The target was head decoration protein D of bacteriophage lambda, a protein that stabilizes the phage capsid.

Target sequence: MPVLYETRRAGDFVLSEANGNLSRESIVIDSGVHLPGTVLGKVTATGKFVALAPAATDGSQTAAAVLRARADATDGDVNAVGYVRLAEVRADLLVWPAGIADEDKTEALQALAGAFLVAR

The binder was a 126-residue nanobody, numbered sequentially along its chain rather than by an antibody scheme.

Starting sequence: QVQLQESGGGLVAAGGSLRLSCAASGNIFSIDTMGWYRQAPGKERELVASIQDSGRTQYADSVKGRFTISRDNAKNTVYLAMASLKPEDTAVYYCAALVELSSGSSSSYGDDEVYWGQGTQVTVSS

Predicted structure:
């Protein structure tokens, strides 16, 4: 079987960000394997991040970060970096949950824009 | 191009109230998000509250129930009503706005950027 390439690089979706660490935070990824540009929600009870889950009620239904670099949490939590505010990102490079409805994408982008994180 | 003018900061006793204002002026086509960030000595700047043109609001957990954000779109002005103030609310408060400029260049159409005020000091004495 052919090997599938991961062509995404850390931060390849970022058009601009604020000085220093204003746009970025250290985050903990709870589960799964995620590419750069993955839209993440924050689980309120644990403070950990997972792929955006529009149907959830635990906090992860609300977009809270965009993952900077590939993260693999299959063997337990991993530390990562997320863009959480004051950044411009390429809309076409964001990674969404499979089958997400356009309305849920719009809602997620509106949530990010509330922290001045905008998709172009 | 765009100027954000803050007012309403000052010294207040714990338990007191203040109301911050920020008016945006200049070459403005539209404003999506307006809001307030704050930075305490030795800490990173943090989002306090924001309000979008749709009326959608966000608040930091530390201020929920005590602070209320509102905006007057006719005046391009955002307000932050701060009640039950605590010493830990002491910071420089910065107004921020996500502004699309009026047309006047080949690339101004559909572009928006974040603009900042100069900051206003809020000091809450214990």
């Amino acid at each position: 079987m052919p090997v599938l390439y991961e062509t995404r690089r850390a931060g390849d979706f970022v058009l601009s960000e604020a000085n220093g660490n204003l746009s970025r935070e250290s985050i903990v990824i709870d589960s799964g394997v995620h590419l750069p540009g993955t839209v993440l929600g924050k689980v309120t009870a644990t403070g950990k991040f997972v792929a955006l889950a529009p149907a959830a009620t635990d906090g992860s239904q609300t977009a809270a970060a965009v993952l900077r670099a590939r993260a693999d949490a299959t063997d337990g939590d991993v530390n990562a970096v997320g863009y959480v505010r004051l950044a411009e990102v390429r809309a076409d490079l964001l990674v969404w949950p499979a089958g997400i409805a356009d309305e849920d994408k719009t809602e997620a982008l509106q949530a990010l824009a509330g922290a001045f994180l905008v998709a172009r | 191009q765009v100027q954000l003018q803050e007012s309403g900061g000052g010294l207040v006793a714990a338990g007191g109230s203040l109301r911050l204002s920020c008016a945006a002026s200049g070459n403005i086509f539209s404003i999506d998000t307006m809001g307030w960030y704050r930075q305490a000595p030795g800490k990173e700047r943090e989002l306090v509250a924001s309000i979008q043109d749709s009326g959608r609001t966000q608040y930091a957990d530390s201020v929920k129930g005590r602070f209320t954000i509102s905006r007057d779109n006719a005046k391009n002005t955002v307000y932050l009503a701060m009640a039950s103030l605590k010493p830990e609310d002491t910071a420089v408060y910065y107004c921020a706005a996500l502004v699309e400029l009026s047309s006047g260049s080949s690339s101004s159409y559909g572009d928006d950027e974040v603009y900042w005020g100069q900051g206003t000091q809020v000091t809450v004495s214990s």

The site lay mainly near the target's C-terminus, where a helix carrying Glu107 and Gln110 through Ala115 led into loop residue Phe116 and a strand bearing Val118 and Arg120. Leu86, on another loop, also took part. All structures here were computed, so every binding effect is a prediction, not a measurement. Each design was compared with the baseline, the best sequence so far, which was initially the starting nanobody.

## Design 1: binder positions 52 and 114

The variant with Gln52→Ser and Val114→Leu kept the baseline's predicted binding strength. In CDR2, Gln52 had hydrogen-bonded to the backbone of target Gln110 and rested against Gly114, whereas serine made no lasting contact. In CDR3, leucine covered target Phe116 as valine had. Binder Thr33 lost its hold on target Ala113 and Gly114, but new packing by binder Tyr37, Ser50 and Arg56 may have compensated. Neither replacement was kept.

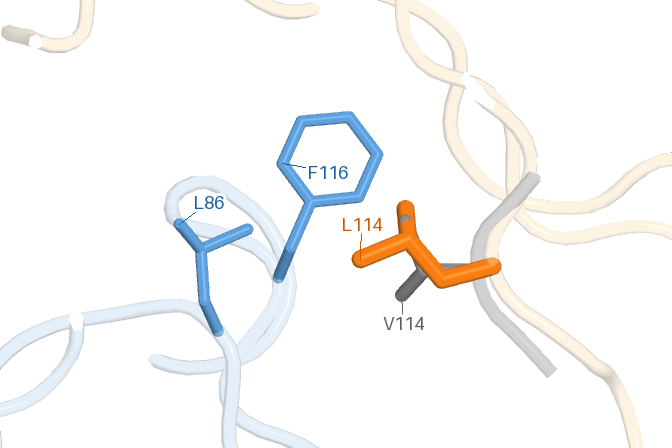
Val114→Leu is shown near target Leu86 and Phe116, with the old side chain gray, the new one orange and target residues blue. Each close-up shows one of several predicted models, with close polar atoms joined by dashes; the text goes by what most predictions agree on, which may be fewer bonds.

## Design 2: binder positions 35 and 97

Grafting Gly35→Lys and Ala97→Thr onto the baseline greatly loosened its predicted grip. The original residues, in CDR1 and CDR3, had only grazed target Phe116, and the variant could not be docked reliably. A long, charged lysine may have been hard to fit beside that ring, though threonine could also have contributed.

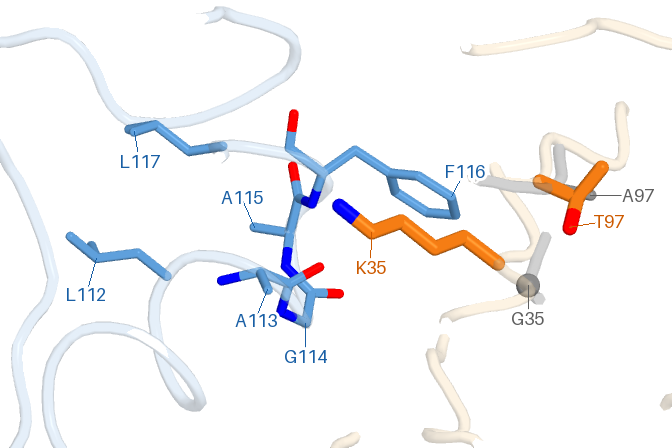
Gly35→Lys and Ala97→Thr are overlaid on the earlier pose, beside target Leu112 through Leu117.

## Design 3: binder position 98

With Leu98→Pro, predicted binding worsened sharply. This CDR3 leucine had lain against target Phe116 and Val118, and with proline no dependable complex emerged. Proline restricts the backbone and lacks an amide hydrogen, so it may have distorted the start of the loop.

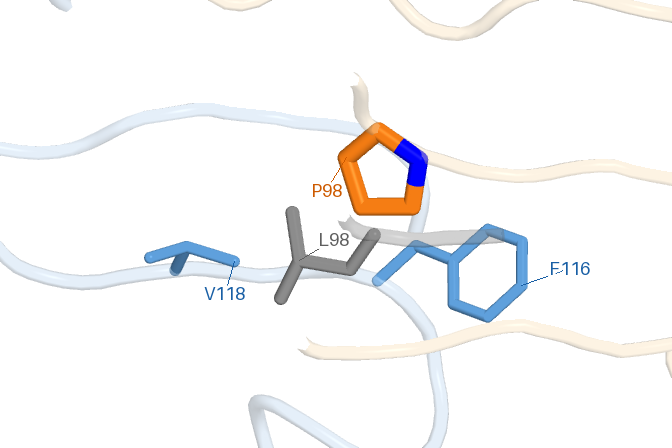
Leu98→Pro is shown with target Phe116 and Val118.

## Design 4: binder position 35

The Gly35→Phe variant's modeled affinity was far lower than the baseline's. Glycine had sat at the edge of target Phe116, while the variant's position on the target was uncertain. A second aromatic ring might have offered packing, but there was probably no room for one.

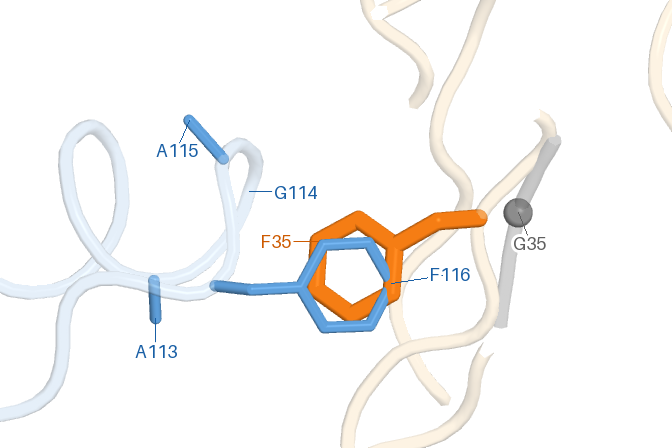
Gly35→Phe is superimposed on the earlier pose, near target Ala113 through Phe116.

## Design 5: binder position 33

In the computational screen, Thr33→Ala was predicted to weaken binding. The CDR1 threonine had hydrogen-bonded to the backbone of target Ala113 and packed against Gly114 and Phe116. Alanine retained only the Phe116 contact, suggesting that threonine's hydroxyl and extra bulk helped secure the end of the helix.

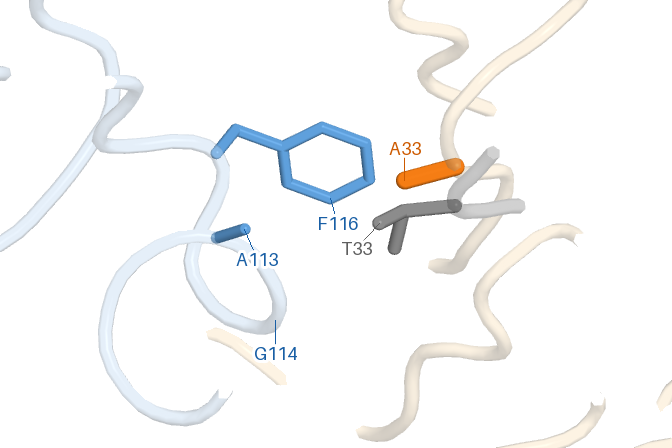
Thr33→Ala is shown beside target Ala113, Gly114 and Phe116.

## Design 6: binder positions 58 and 96

The predicted verdict on Gln58→Asp with Ala96→Gly was much worse binding. Gln58, in CDR2, had hydrogen-bonded to the backbone of target Ala111 and touched Gly114, while Ala96, in CDR3, had packed on Phe116. The variant had no trustworthy binding arrangement. Aspartate brought negative charge toward backbone carbonyls, and glycine removed a packing methyl group, so either could have been responsible.

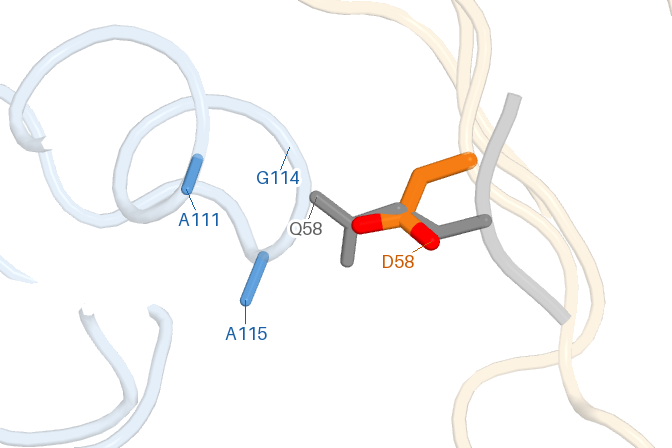
Gln58→Asp is shown near target Ala111, Gly114 and Ala115.

## Design 7: binder position 52

The modeled interaction of the Gln52→His variant lost strength against the baseline. Histidine leaned on target Gln110 but lacked glutamine's backbone hydrogen bond and Gly114 contact. Binder Arg56 also came away from target Ala111. Since serine had been tolerated in design 1, the rigid ring and its effect on its neighbor may have mattered more than the missing bond.

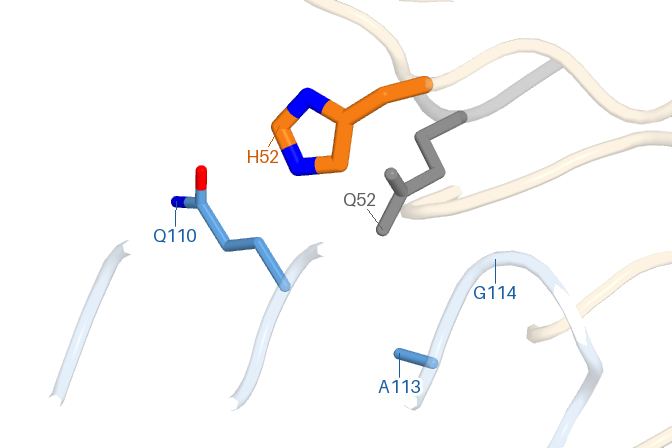
Gln52→His is shown with target Gln110, Ala113 and Gly114.

## Design 8: binder positions 52 and 56

Adding Gln52→Thr and Arg56→Lys to CDR2 loosened the computed grip. Threonine only brushed target Gln110 and Gly114, without glutamine's hydrogen bond. Lysine preserved the salt bridge to target Glu107 but gave up arginine's packing on Ala111. Binder Tyr37 gained a contact with target Arg85, which apparently did not make up for the thinner coverage of the helix.

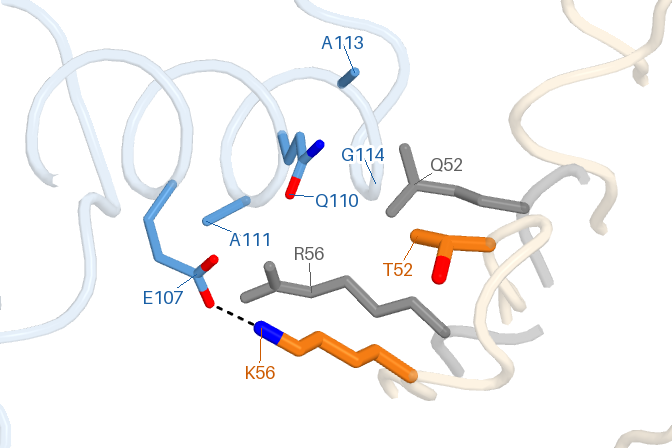
Gln52→Thr and Arg56→Lys are shown with target Glu107, Gln110, Ala111, Ala113 and Gly114.

## Design 9: binder positions 52 and 112

With Gln52→Thr and Asp112→Ser, predicted binding held, and the baseline stayed in place. Threonine again lost the Gln110 bond and merely skimmed target Gly114. CDR3 residue 112 bonded to target Arg120 through its own backbone, which serine could do too, and binder Tyr109 gained packing on target Ala113 and Val118. The contrast with design 8 hinted that lysine had been the liability there, although these new contacts could have masked a cost of threonine.

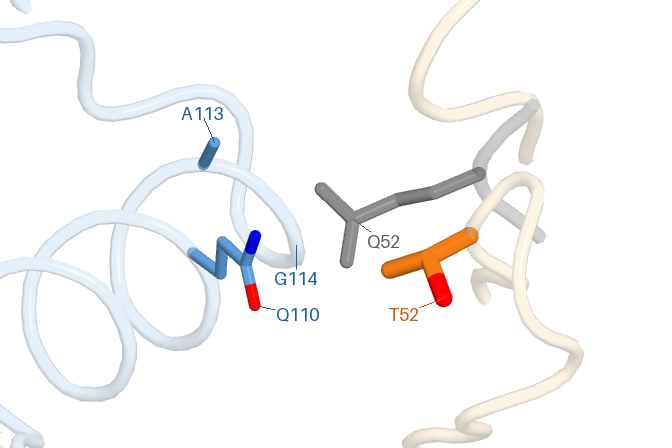
Gln52→Thr is shown beside target Gln110, Ala113 and Gly114.

## Design 10: binder positions 34 and 98

The computed affinity of the variant with Met34→Leu and Leu98→Tyr was about the same as the baseline's. CDR1 residue 34 remained marginal to target Phe116. Tyrosine preserved leucine's packing on target Phe116 and Val118 and added a hydrogen bond to Arg120. That extra bond brought no evident net gain, and the pair was not kept.

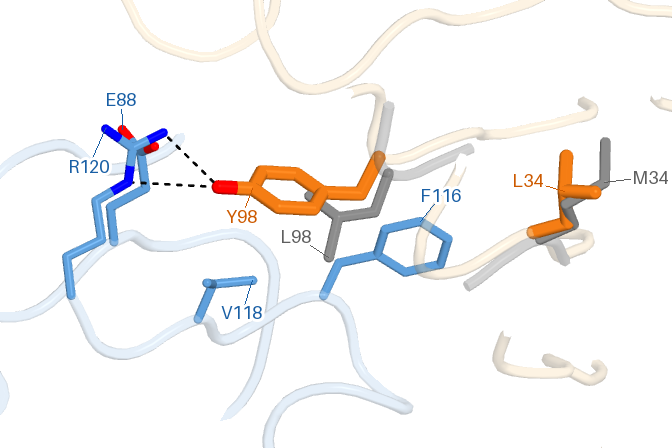
Met34→Leu and Leu98→Tyr are shown with target Glu88, Phe116, Val118 and Arg120.

## Design 11: binder positions 50 and 96

Ser50→Thr with Ala96→Asp was predicted to weaken binding severely. Ser50, in CDR2, had hydrogen-bonded to the backbone of target Gly114, and Ala96 had touched Phe116. No credible bound structure was obtained. Burying a carboxylate against the aromatic ring was a plausible cause, but threonine's extra methyl group could also have crowded the helix.

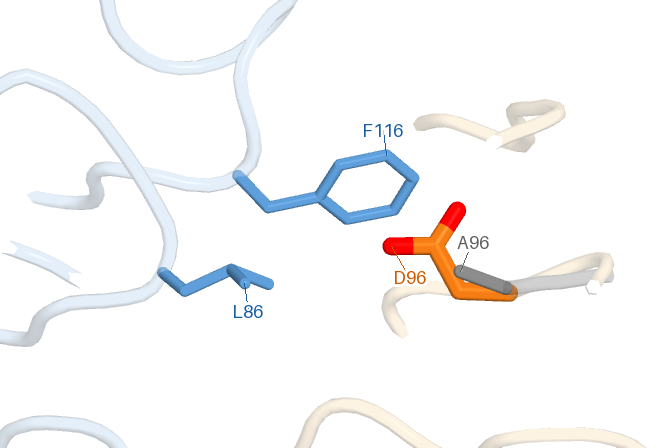
Ala96→Asp is overlaid on the earlier pose, near target Leu86 and Phe116.

## Design 12: binder position 58

For Gln58→Phe, the computed verdict was steady binding, and glutamine was retained. Phenylalanine lost the bond to target Ala111 and the packing on Gly114 without forming any persistent contact of its own. The contacts did not explain the tie, though it suggested that glutamine contributed little overall.

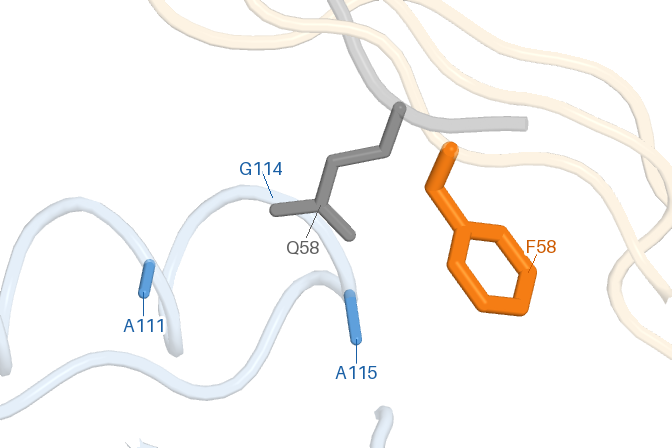
Gln58→Phe is shown with target Ala111, Gly114 and Ala115.

## Design 13: binder positions 98 and 112

The variant with Leu98→Ser and Asp112→Ser matched the baseline's predicted strength and did not displace it. Ser98 still touched target Phe116 but no longer reached Val118. Ser112 kept the backbone bond to target Arg120 and added another hydrogen bond to it, while binder Arg56 gained packing on target Gln110. Tolerance of both serine and tyrosine at 98 suggested that proline's problem had been backbone geometry.

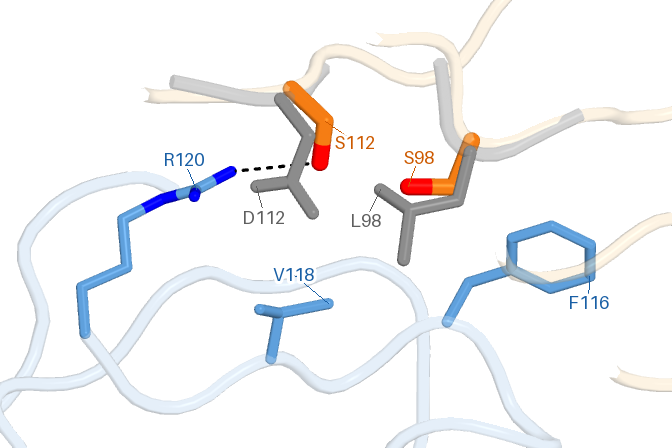
Leu98→Ser and Asp112→Ser are shown with target Phe116, Val118 and Arg120.

## Design 14: binder positions 33 and 96

Introducing Thr33→Val and Ala96→Gln drastically loosened the modeled grip, leaving the binder's placement unresolved. Valine lacked the hydroxyl for threonine's bond to target Ala113, and glutamine put a longer, polar group where alanine had met Phe116. Because Thr33→Ala had cost less, glutamine was the likelier culprit, but it was never tested alone.

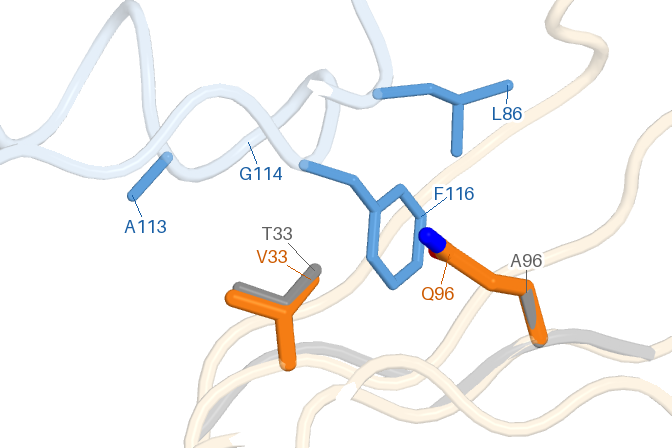
Thr33→Val and Ala96→Gln are superimposed on the earlier pose, with target Leu86, Ala113, Gly114 and Phe116.

## Design 15: binder position 58

With Gln58→Met, predicted binding improved, and this design became the baseline. Methionine gave up the hydrogen bond to target Ala111 but packed on Ala115 as well as Gly114. These small residues offered a shallow nonpolar surface, which an aliphatic side chain apparently fitted better than a polar amide or a rigid phenyl ring.

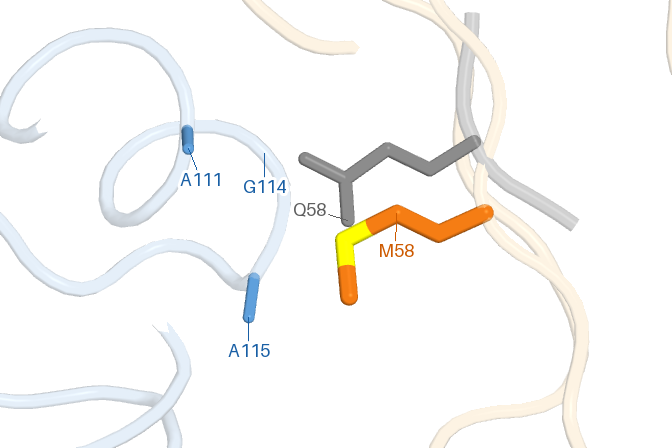
Gln58→Met is shown beside target Ala111, Gly114 and Ala115.

## Design 16: binder position 35

The Gly35→Ile variant's expected affinity was far below that of the Met58 baseline. Glycine's faint contact with target Phe116 gave way to a complex that could not be modeled reliably. Charged, aromatic and aliphatic residues here had all accompanied large losses, pointing to lack of space as the shared cause.

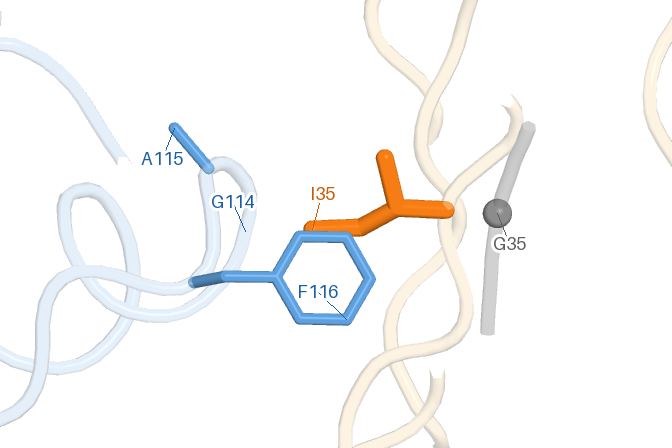
Gly35→Ile is overlaid on the earlier pose, near target Gly114, Ala115 and Phe116.

## Design 17: binder positions 58 and 108

Met58→Ile with Ser108→Tyr was predicted to strengthen binding, and both were kept. Isoleucine covered target Gly114 and Ala115 as methionine had. In CDR3, Ser108 had made no stable contact, whereas tyrosine packed on target Ala91 and Leu109. This added surface was a plausible source of the gain, though neither replacement was isolated.

Elsewhere, binder Glu44 gained a hydrogen bond to the backbone of target Asn21, and binder Tyr109 lost contact with target Ala119. Binder Glu113 formed a salt bridge with target Arg120 but also approached the like-charged Glu88.

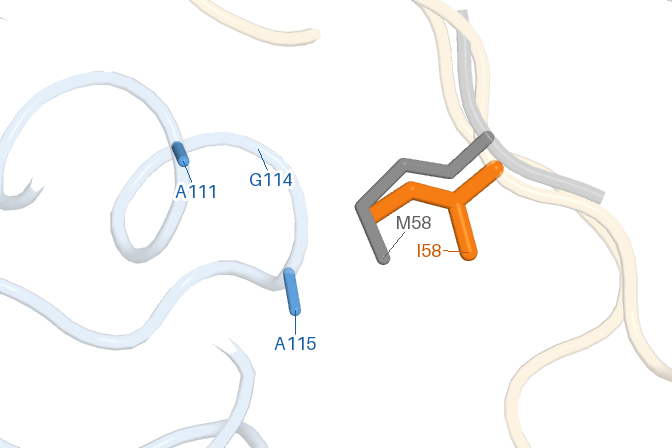
Met58→Ile is shown with target Ala111, Gly114 and Ala115.

## What the predictions favored

Design 17 was the best overall, carrying Gln58→Ile and Ser108→Tyr relative to the start. It had a confidently modeled interface and was predicted to bind far better than the starting nanobody.

Final sequence: QVQLQESGGGLVAAGGSLRLSCAASGNIFSIDTMGWYRQAPGKERELVASIQDSGRTIYADSVKGRFTISRDNAKNTVYLAMASLKPEDTAVYYCAALVELSSGSSSYYGDDEVYWGQGTQVTVSS

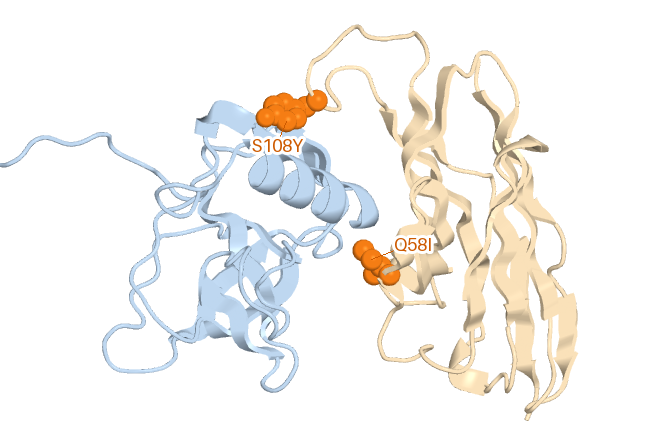
The final complex is shown with the target pale blue, the binder pale orange and the side chains that differ from the start as orange spheres.

The predictions favored a close, largely nonpolar fit around target Phe116, supplied by binder Tyr37, Ala96, Leu98 and Val114, with Gly35 apparently leaving the necessary room. Framework Tyr37 and Trp116 covered target Leu86, while Glu44 and Arg45 met the loop around target Leu22.

Along the target helix, the favored binder had Thr33, Ser50 and Gln52 hydrogen-bonding to backbone, Arg56 pairing with target Glu107, and an aliphatic residue at 58 over target Gly114 and Ala115. Its CDR3 placed Tyr108 on target Ala91 and Leu109 and held target Arg120 through backbone bonds and Glu113. Binder positions 98 and 112 tolerated some variation in paired replacements, and extra hydrogen bonds there brought no clear benefit.

The predictions argued against bulky residues at binder position 35, proline at 98, alanine at 33 and histidine at 52. They also cautioned against lysine at 56 and against glycine, aspartate or glutamine at 96, although those were tested only alongside other replacements.